# Mutating a nanobody against a bacterial immunity protein

The target is a contact-dependent growth inhibition system immunity protein from Betaproteobacteria.

Target sequence: MTSQKLNALEQLLGSYFHQDWAEEFDSDKSAIQAIIESEPKEQLLAGAHEIDELLGSSLTSDELGEVLINKLGCYFDPATLGLTCEQWLKKVRQEFQHQH

Starting nanobody binder, numbered sequentially along its chain: QVQLQESGGGLVQAGGSLRLSCAASERTLDDYIFGWFRQAPGREREFLAQIVILFDFTYYAESVKDRTTISRDNAKNTVYLEMNNLNADDTGIYFCAARGLEPDDNSGEYHYWGQGTQVTVSS

Co-folded model of the target and the binder:
């Protein structure tokens, strides 16, 4: 069970926000839009649930940043937009739960 | 309140390895983040490694990352520290610590501490 923690979020963010993501996408918003358009709704909702678990875990901002890159494979840095990892993840969660 | 007890310390030859155990009093580790620290004589306590049990995520101090592993055995309610290629600078008291998952506490501060176990590295 523990090897499957954050699995949906890892697949969603790691696949699109890979190391060269900025060569493929103009912005984090365009990458998130591609995720929403390409991935099943059930996966998006599982990812949103995993964001809730992550945000409720008492991790520091630095630890959240380490989870993004080293656990999830997400190479987008929210600080480039002046956002904390928490703030950015809340936005991603809202997008994953949005109906169309 | 979780209680922590370290074991596995002692005398180790330089170039050798240590494997420490931290037995936790709780029946499940999932509600905690566990860390290992050490304190050398005359120095400040130093963070070594942390495991976030809920996500199976490990985090290491850069200075020891290449030779250190933190792990757990949920069935034994035990967290482990392994460190290889020891040298004299690794001598000190090694502490297991834990912090609970608290919604309003993002400080990173550890609240529960074991008594520590002495590791002495000889040449």
């Amino acid at each position: 069970m523990t090897s499957q923690k954050l699995n949906a979020l890892e697949q969603l963010l790691g696949s699109y926000f890979h190391q060269d993501w900025a060569e493929e996408f103009d912005s984090d918003k365009s990458a998130i839009q591609a995720i929403i358009e390409s991935e099943p709704k059930e996966q998006l909702l599982a990812g949103a649930h995993e964001i809730d678990e992550l945000l409720g875990s008492s991790l520091t901002s630095d630890e959240l940043g380490e989870v993004l890159i080293n656990k999830l494979g997400c190479y987008f840095d929210p600080a480039t937009l002046g956002l904390t990892c928490e703030q950015w993840l809340k936005k991603v969660r809202q997008e994953f739960q949005h109906q169309h | 309140q979780v209680q922590l007890q370290e074991s596995g310390g002692g005398l180790v030859q330089a170039g050798g390895s240590l494997r420490l155990s931290c037995a936790a009093s709780e029946r499940t580790l999932d509600d905690y983040i566990f860390g290992w620290f050490r304190q050398a004589p005359g120095r400040e306590r130093e963070f070594l490694a942390q495991i976030v049990i809920l996500f199976d995520f490990t985090y290491y101090a850069e200075s020891v990352k290449d030779r250190t592993t933190i792990s757990r055995d949920n069935a034994k309610n035990t967290v482990y520290l392994e460190m290889n290629n020891l040298n004299a600078d690794d001598t000190g008291i090694y502490f297991c610590a834990a912090r609970g998952l608290e919604p309003d506490d993002n400080s990173g501060e550890y609240h529960y501490w074991g008594q520590g176990t002495q590791v002495t590295v000889s040449s």

All structures and outcomes here are computed predictions, untested by experiment.

## Round 1

Binder Asp105, in CDR3, only grazes target Ser58. Would you expect mutating aspartate 105 to glutamate to loosen the binder's hold?

Result: No, the predicted hold tightens, and this becomes the parent. Glu105 makes no steady contact, but backbone hydrogen bonding to target Ser58 passes from binder Glu102 to Gly100 and Leu101, and binder Asp56 meets target Lys5. The benefit may come from the loop resettling.

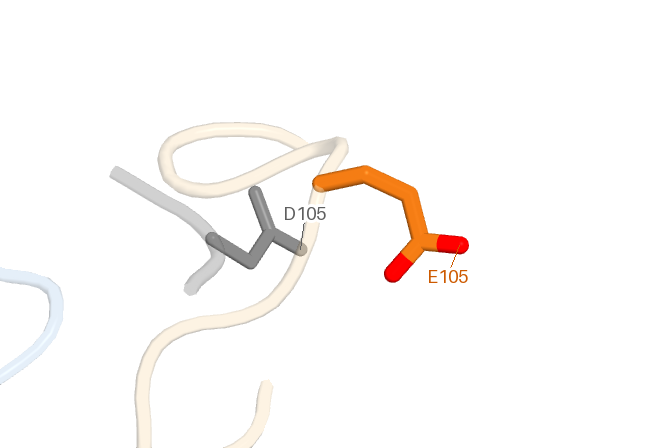
Aspartate 105 to glutamate, with the old binder overlaid on the new pose, the old side chain gray and the new orange; target residues, blue elsewhere, are too distant to draw. Only one of the repeated predictions is pictured each time, with dashes for its possible hydrogen bonds; the description keeps to bonds found in a majority of the models.

## Round 2

Binder Val52, in CDR2, brushes target Leu59. Does valine 52 to isoleucine push affinity up or down?

Result: Sharply down in the prediction, so the parent stays. Ile52 rests against target Leu59, and binder Phe57 reaches target Asn70. These added contacts do not explain the loss.

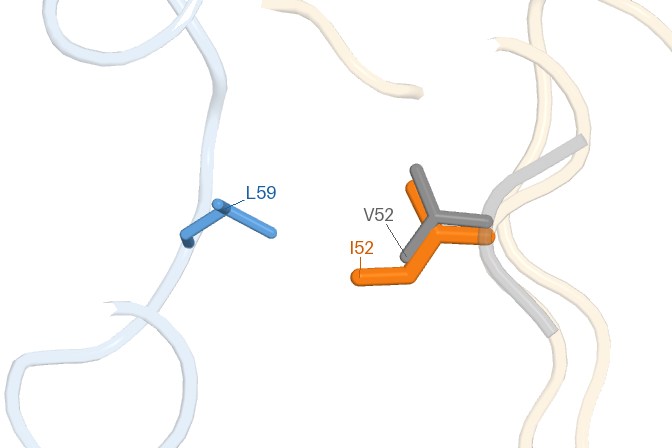
Valine 52 to isoleucine, beside target Leu59.

## Round 3

Binder Tyr59 lies against target Glu66, while binder Arg99 forms a salt bridge with target Glu63 and hydrogen-bonds to the target's Ser58 backbone. Do tyrosine 59 to phenylalanine and arginine 99 to lysine together weaken binding?

Result: Yes, predicted binding is far weaker, and both are discarded. No reliable pose emerges. Losing either tyrosine's hydroxyl or arginine's branched hydrogen-bonding group could be responsible.

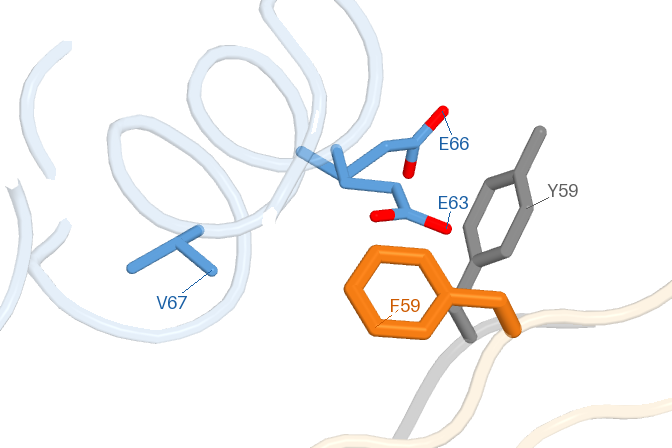
Tyrosine 59 to phenylalanine, with target Glu63, Glu66 and Val67.

## Round 4

Binder Phe57 sits against Glu66, Val67 and Lys71 on a target helix. Is phenylalanine 57 to asparagine harmful or helpful to the complex?

Result: Very harmful in the model, and the parent stands. Of those target partners, Asn57 keeps only Val67, and binder Asp56 loses target Lys5. A small polar amide probably cannot cover the surface that the ring does.

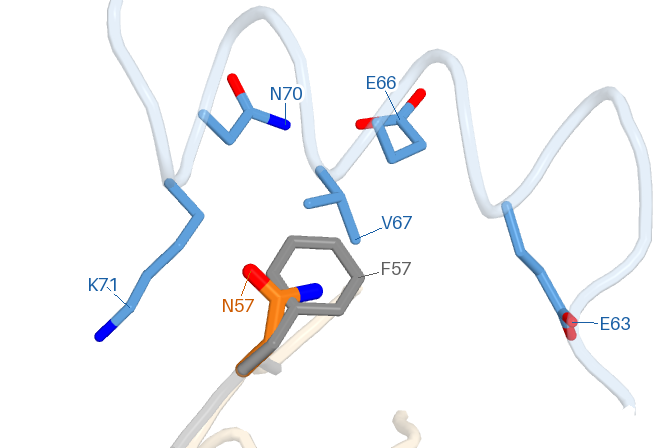
Phenylalanine 57 to asparagine, with target Glu66, Val67 and Lys71 among its neighbours.

## Round 5

Binder Leu54, in CDR2, makes glancing contact with target Lys5. How does leucine 54 to arginine affect affinity?

Result: Predicted affinity increases, giving a new parent. Arg54 lies against target Gln4. Its long, polar-tipped side chain may suit the target's polar N-terminal stretch better than leucine does.

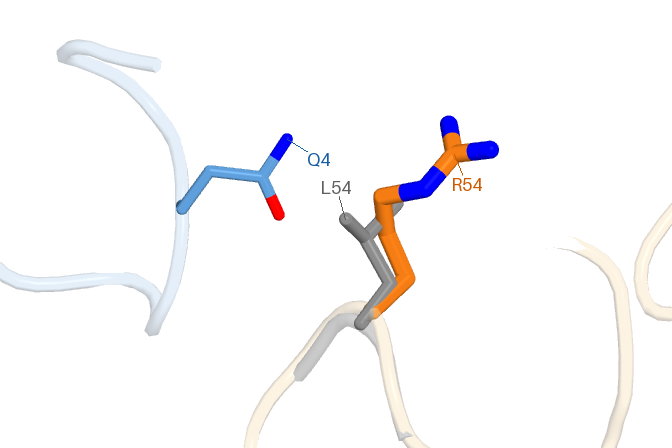
Leucine 54 to arginine, beside target Gln4.

## Round 6

Binder Arg54 rests on target Gln4, and binder Gly108 skims target Ser58 and Thr60. Would you expect arginine 54 to threonine plus glycine 108 to threonine to loosen the hold?

Result: Yes, the modelled hold loosens, so neither is kept. Thr108 settles against target Thr60, while Thr54 only grazes target Lys5. Losing arginine's reach is a plausible cause, though the two effects are not separated.

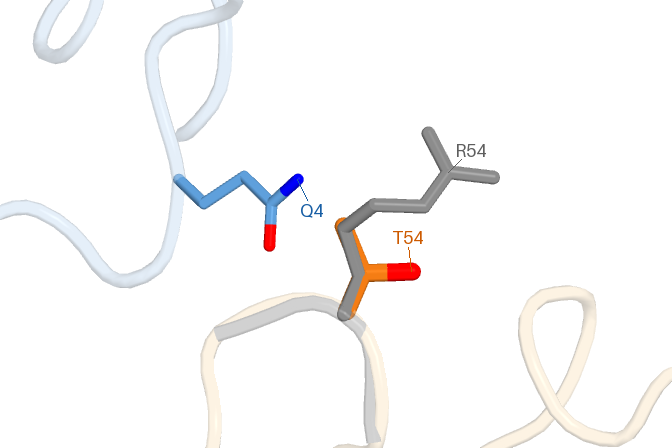
Arginine 54 to threonine, beside target Gln4.

## Round 7

The backbone of binder Gly100 hydrogen-bonds to target Ser58, and binder Pro103 leans on target Gly56, Ser57 and Ser58. Do glycine 100 to arginine and proline 103 to arginine push affinity up or down?

Result: Up, by prediction, and both join the parent. Arg100 keeps the same backbone bond. Arg103 lies against target Ser57, hydrogen-bonds to the backbone of target Leu55 and Ser57, and pairs backbone to backbone with target Gly56. Unlike proline, arginine can donate hydrogen bonds, which may explain the gain, although this round isolates neither mutation.

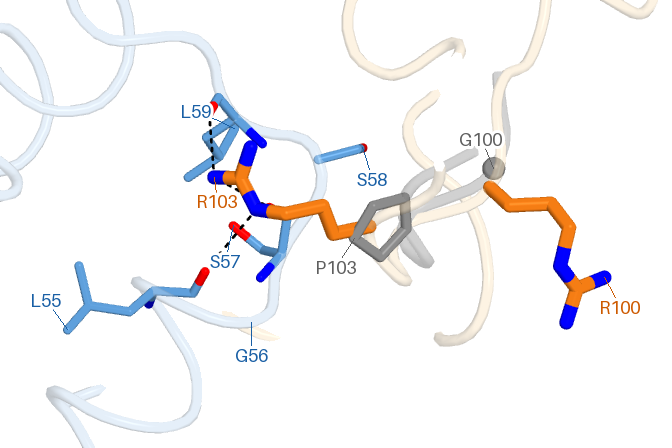
Proline 103 to arginine and glycine 100 to arginine, along target Leu55 through Leu59.

## Round 8

Binder Arg100 and Leu101 both bond to target Ser58 through their backbones, and the leucine also rests on target Ser57. Do arginine 100 to glycine and leucine 101 to isoleucine weaken binding?

Result: No, predicted binding looks about the same, and the parent stays. Those contacts all survive, probably because they depend largely on the backbone. Elsewhere, binder Val52 closes on target Leu59, binder Asp56 loses its contact with target Lys5 and salt bridge with target Lys71, and binder Arg72 no longer sits near the like-charged target Lys5.

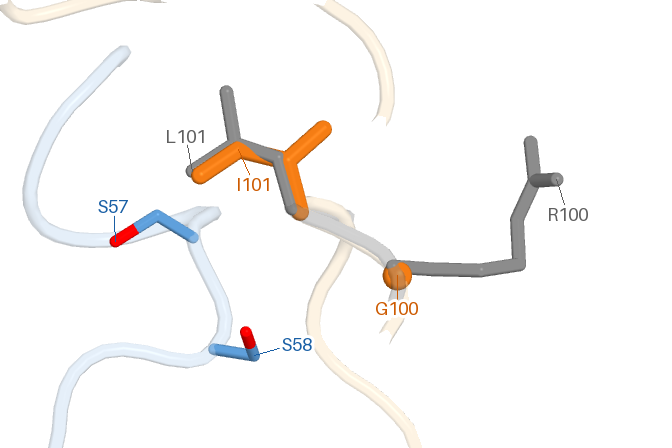
Leucine 101 to isoleucine and arginine 100 to glycine, with target Ser57 and Ser58.

## Round 9

In the current parent, binder Arg54 lies against target Ser3 and makes a backbone hydrogen bond to it. Is arginine 54 to glutamate harmful or helpful?

Result: Severely harmful in the prediction, so it is dropped. The binder can no longer be placed with confidence. Repulsion from nearby target Glu53 is one possible reason.

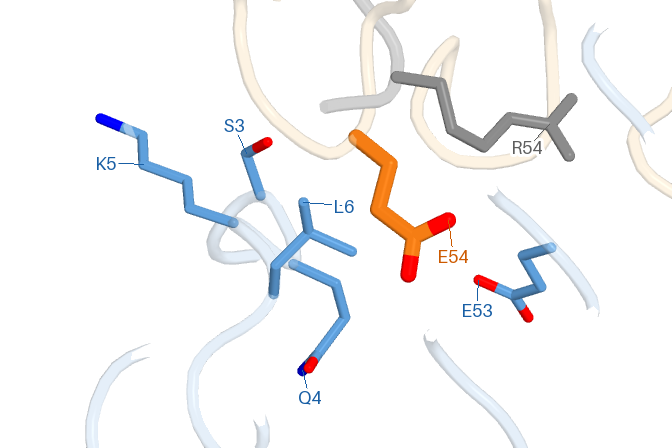
Arginine 54 to glutamate, with target Ser3 through Leu6 and Glu53.

## Round 10

Binder Val52 still just reaches target Leu59. What does valine 52 to threonine do to affinity?

Result: There is no discernible effect on computed affinity, and the parent remains. Thr52 touches target Leu59 just as lightly. Threonine is about valine's size whereas isoleucine is larger, so bulk may matter more here than polarity.

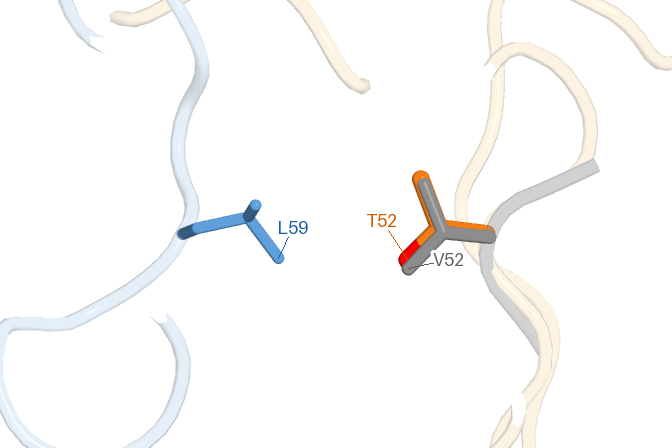
Valine 52 to threonine, beside target Leu59.

## Round 11

Binder Arg54 contacts target Ser3. Binder Asp56 rests on target Lys5 and engages target Lys71 through a salt bridge and a backbone hydrogen bond. Would you expect arginine 54 to glutamate plus aspartate 56 to asparagine to loosen the hold?

Result: Yes, the predicted hold loosens greatly, and the pair is rejected. No trustworthy pose is found. Glu54 alone already causes a large loss, so this says little about Asn56 beyond its failure to rescue the design.

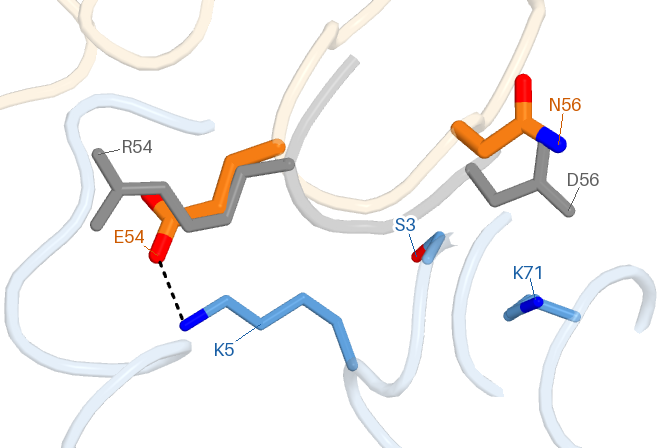
Arginine 54 to glutamate and aspartate 56 to asparagine, with target Ser3, Lys5 and Lys71.

## Round 12

Binder Gly108 lightly touches target Ser58 and Thr60. Does glycine 108 to glutamate move affinity up or down?

Result: Neither direction, the prediction suggests, so glycine stays. Glu108 rests against target Thr60 while binder Ser107 loses target Ser58, perhaps an even trade.

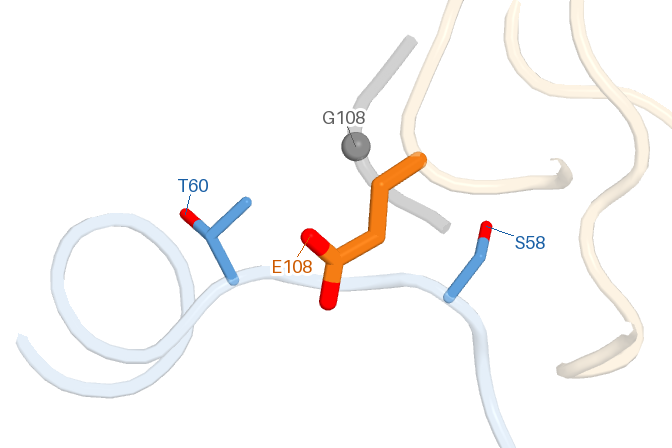
Glycine 108 to glutamate, with target Ser58 and Thr60.

## Round 13

Binder Arg54 sits on target Ser3, and binder Gly108 brushes target Ser58 and Thr60. Do arginine 54 to tyrosine and glycine 108 to tyrosine weaken binding?

Result: Yes, modelled binding falls steeply, and the parent is retained. The pose is too uncertain to assign contacts. A bulky ring may fit poorly at either position, or at both.

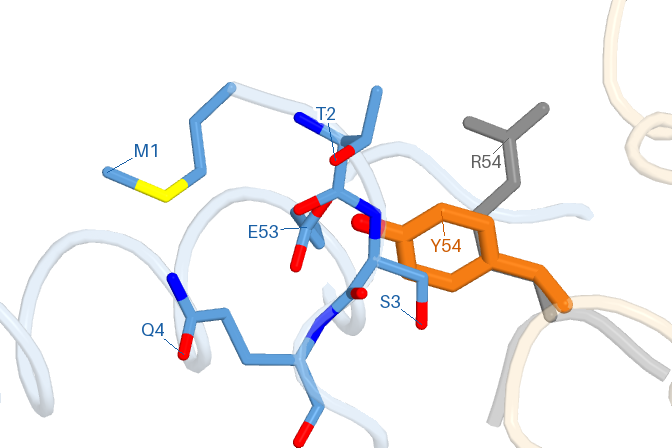
Arginine 54 to tyrosine, overlaid on the parent's pose, with target Met1 through Gln4 and Glu53.

## Round 14

Binder Ile53 has no steady contact with the target. Is isoleucine 53 to proline harmful or helpful to the complex?

Result: Neither; it is predicted to be roughly neutral and is not adopted. Pro53 also lacks a steady contact. Binder Arg54 gains a salt bridge with target Glu53 as binder Asp56 loses its bridge with target Lys71, and these shifts may cancel.

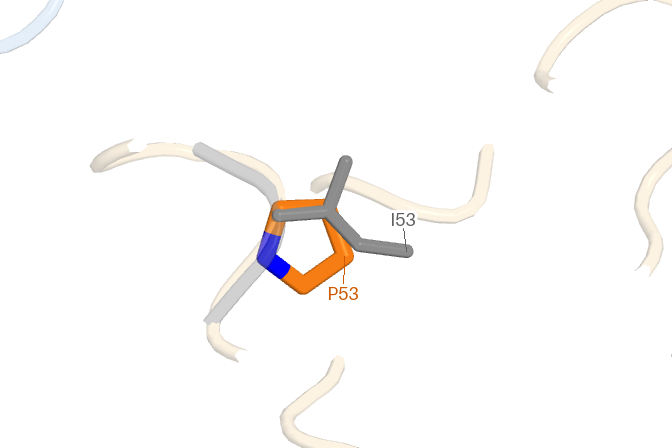
Isoleucine 53 to proline, with no target residue near enough to draw.

## Round 15

Binder Arg99 pairs with target Glu63 and bonds to the target's Ser58 backbone, while binder Glu102 grazes target Gly56 and Ser58. How do arginine 99 to methionine and glutamate 102 to threonine affect affinity?

Result: Predicted affinity decreases, and neither is carried forward. Met99 merely brushes target Ser58, Thr102 keeps the same light contacts, and binder Ser107 gains a hydrogen bond to target Ser58. Losing arginine's salt bridge and hydrogen bond is the likelier cause, though Thr102 may contribute.

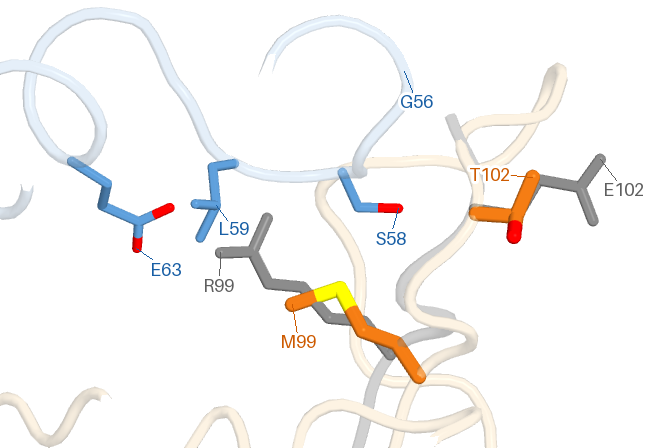
Arginine 99 to methionine and glutamate 102 to threonine, with target Gly56, Ser58, Leu59 and Glu63.

## Round 16

Binder Arg100 hydrogen-bonds to target Ser58 through its backbone. Would you expect arginine 100 to threonine to loosen the hold?

Result: No, the predicted hold is essentially unchanged, and the parent stays. Thr100 keeps the bond, although binder Asp56 loses its salt bridge with target Lys71. Arginine seems dispensable here, pointing to binder Arg103 as the likelier source of the gain in round 7.

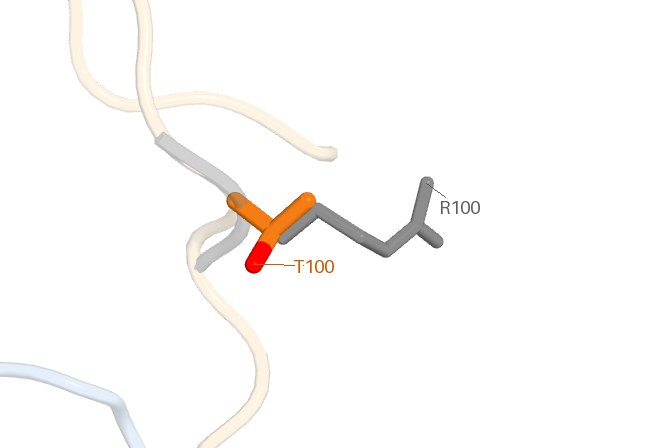
Arginine 100 to threonine, with no target residue near enough to draw.

## Which design comes out best?

The parent from round 7 is predicted to bind far better than the start, with moderate confidence in its modelled interface. It carries aspartate 105 to glutamate, leucine 54 to arginine, glycine 100 to arginine and proline 103 to arginine.

Best design: QVQLQESGGGLVQAGGSLRLSCAASERTLDDYIFGWFRQAPGREREFLAQIVIRFDFTYYAESVKDRTTISRDNAKNTVYLEMNNLNADDTGIYFCAARRLERDENSGEYHYWGQGTQVTVSS

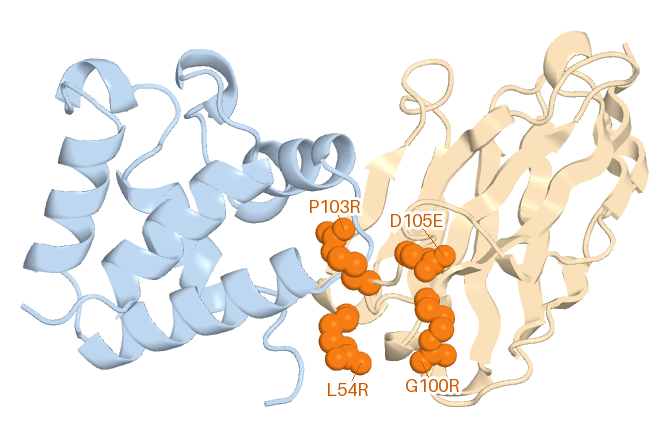
The whole final complex, with the target pale blue, the binder pale orange and side chains that differ from the start as orange spheres.

## What does this target want from a binder?

In the binder's CDR2, the predictions favor an aromatic ring at 57, against target Glu66, Val67 and Lys71, and arginine at 54, beside the target's N-terminus. Binder Gln50, Phe55, Asp56 and Tyr59 also form the interface, but none is tested alone.

In CDR3, they favor keeping Arg99 opposite target Glu63, a hydrogen-bond donor such as Arg103 facing the target backbone from Leu55 to Ser57, and Glu105, which seems to act indirectly. Binder positions 100 and 101 bond to target Ser58 through their backbones and tolerate the substitutions tried.

On the binder, the predictions argue against a side chain larger than valine or threonine at 52, a negative charge at 54 and a small polar residue at 57. Replacing Arg99 or putting tyrosine at 54 and 108 also looks unfavorable, though that evidence comes only from paired mutations.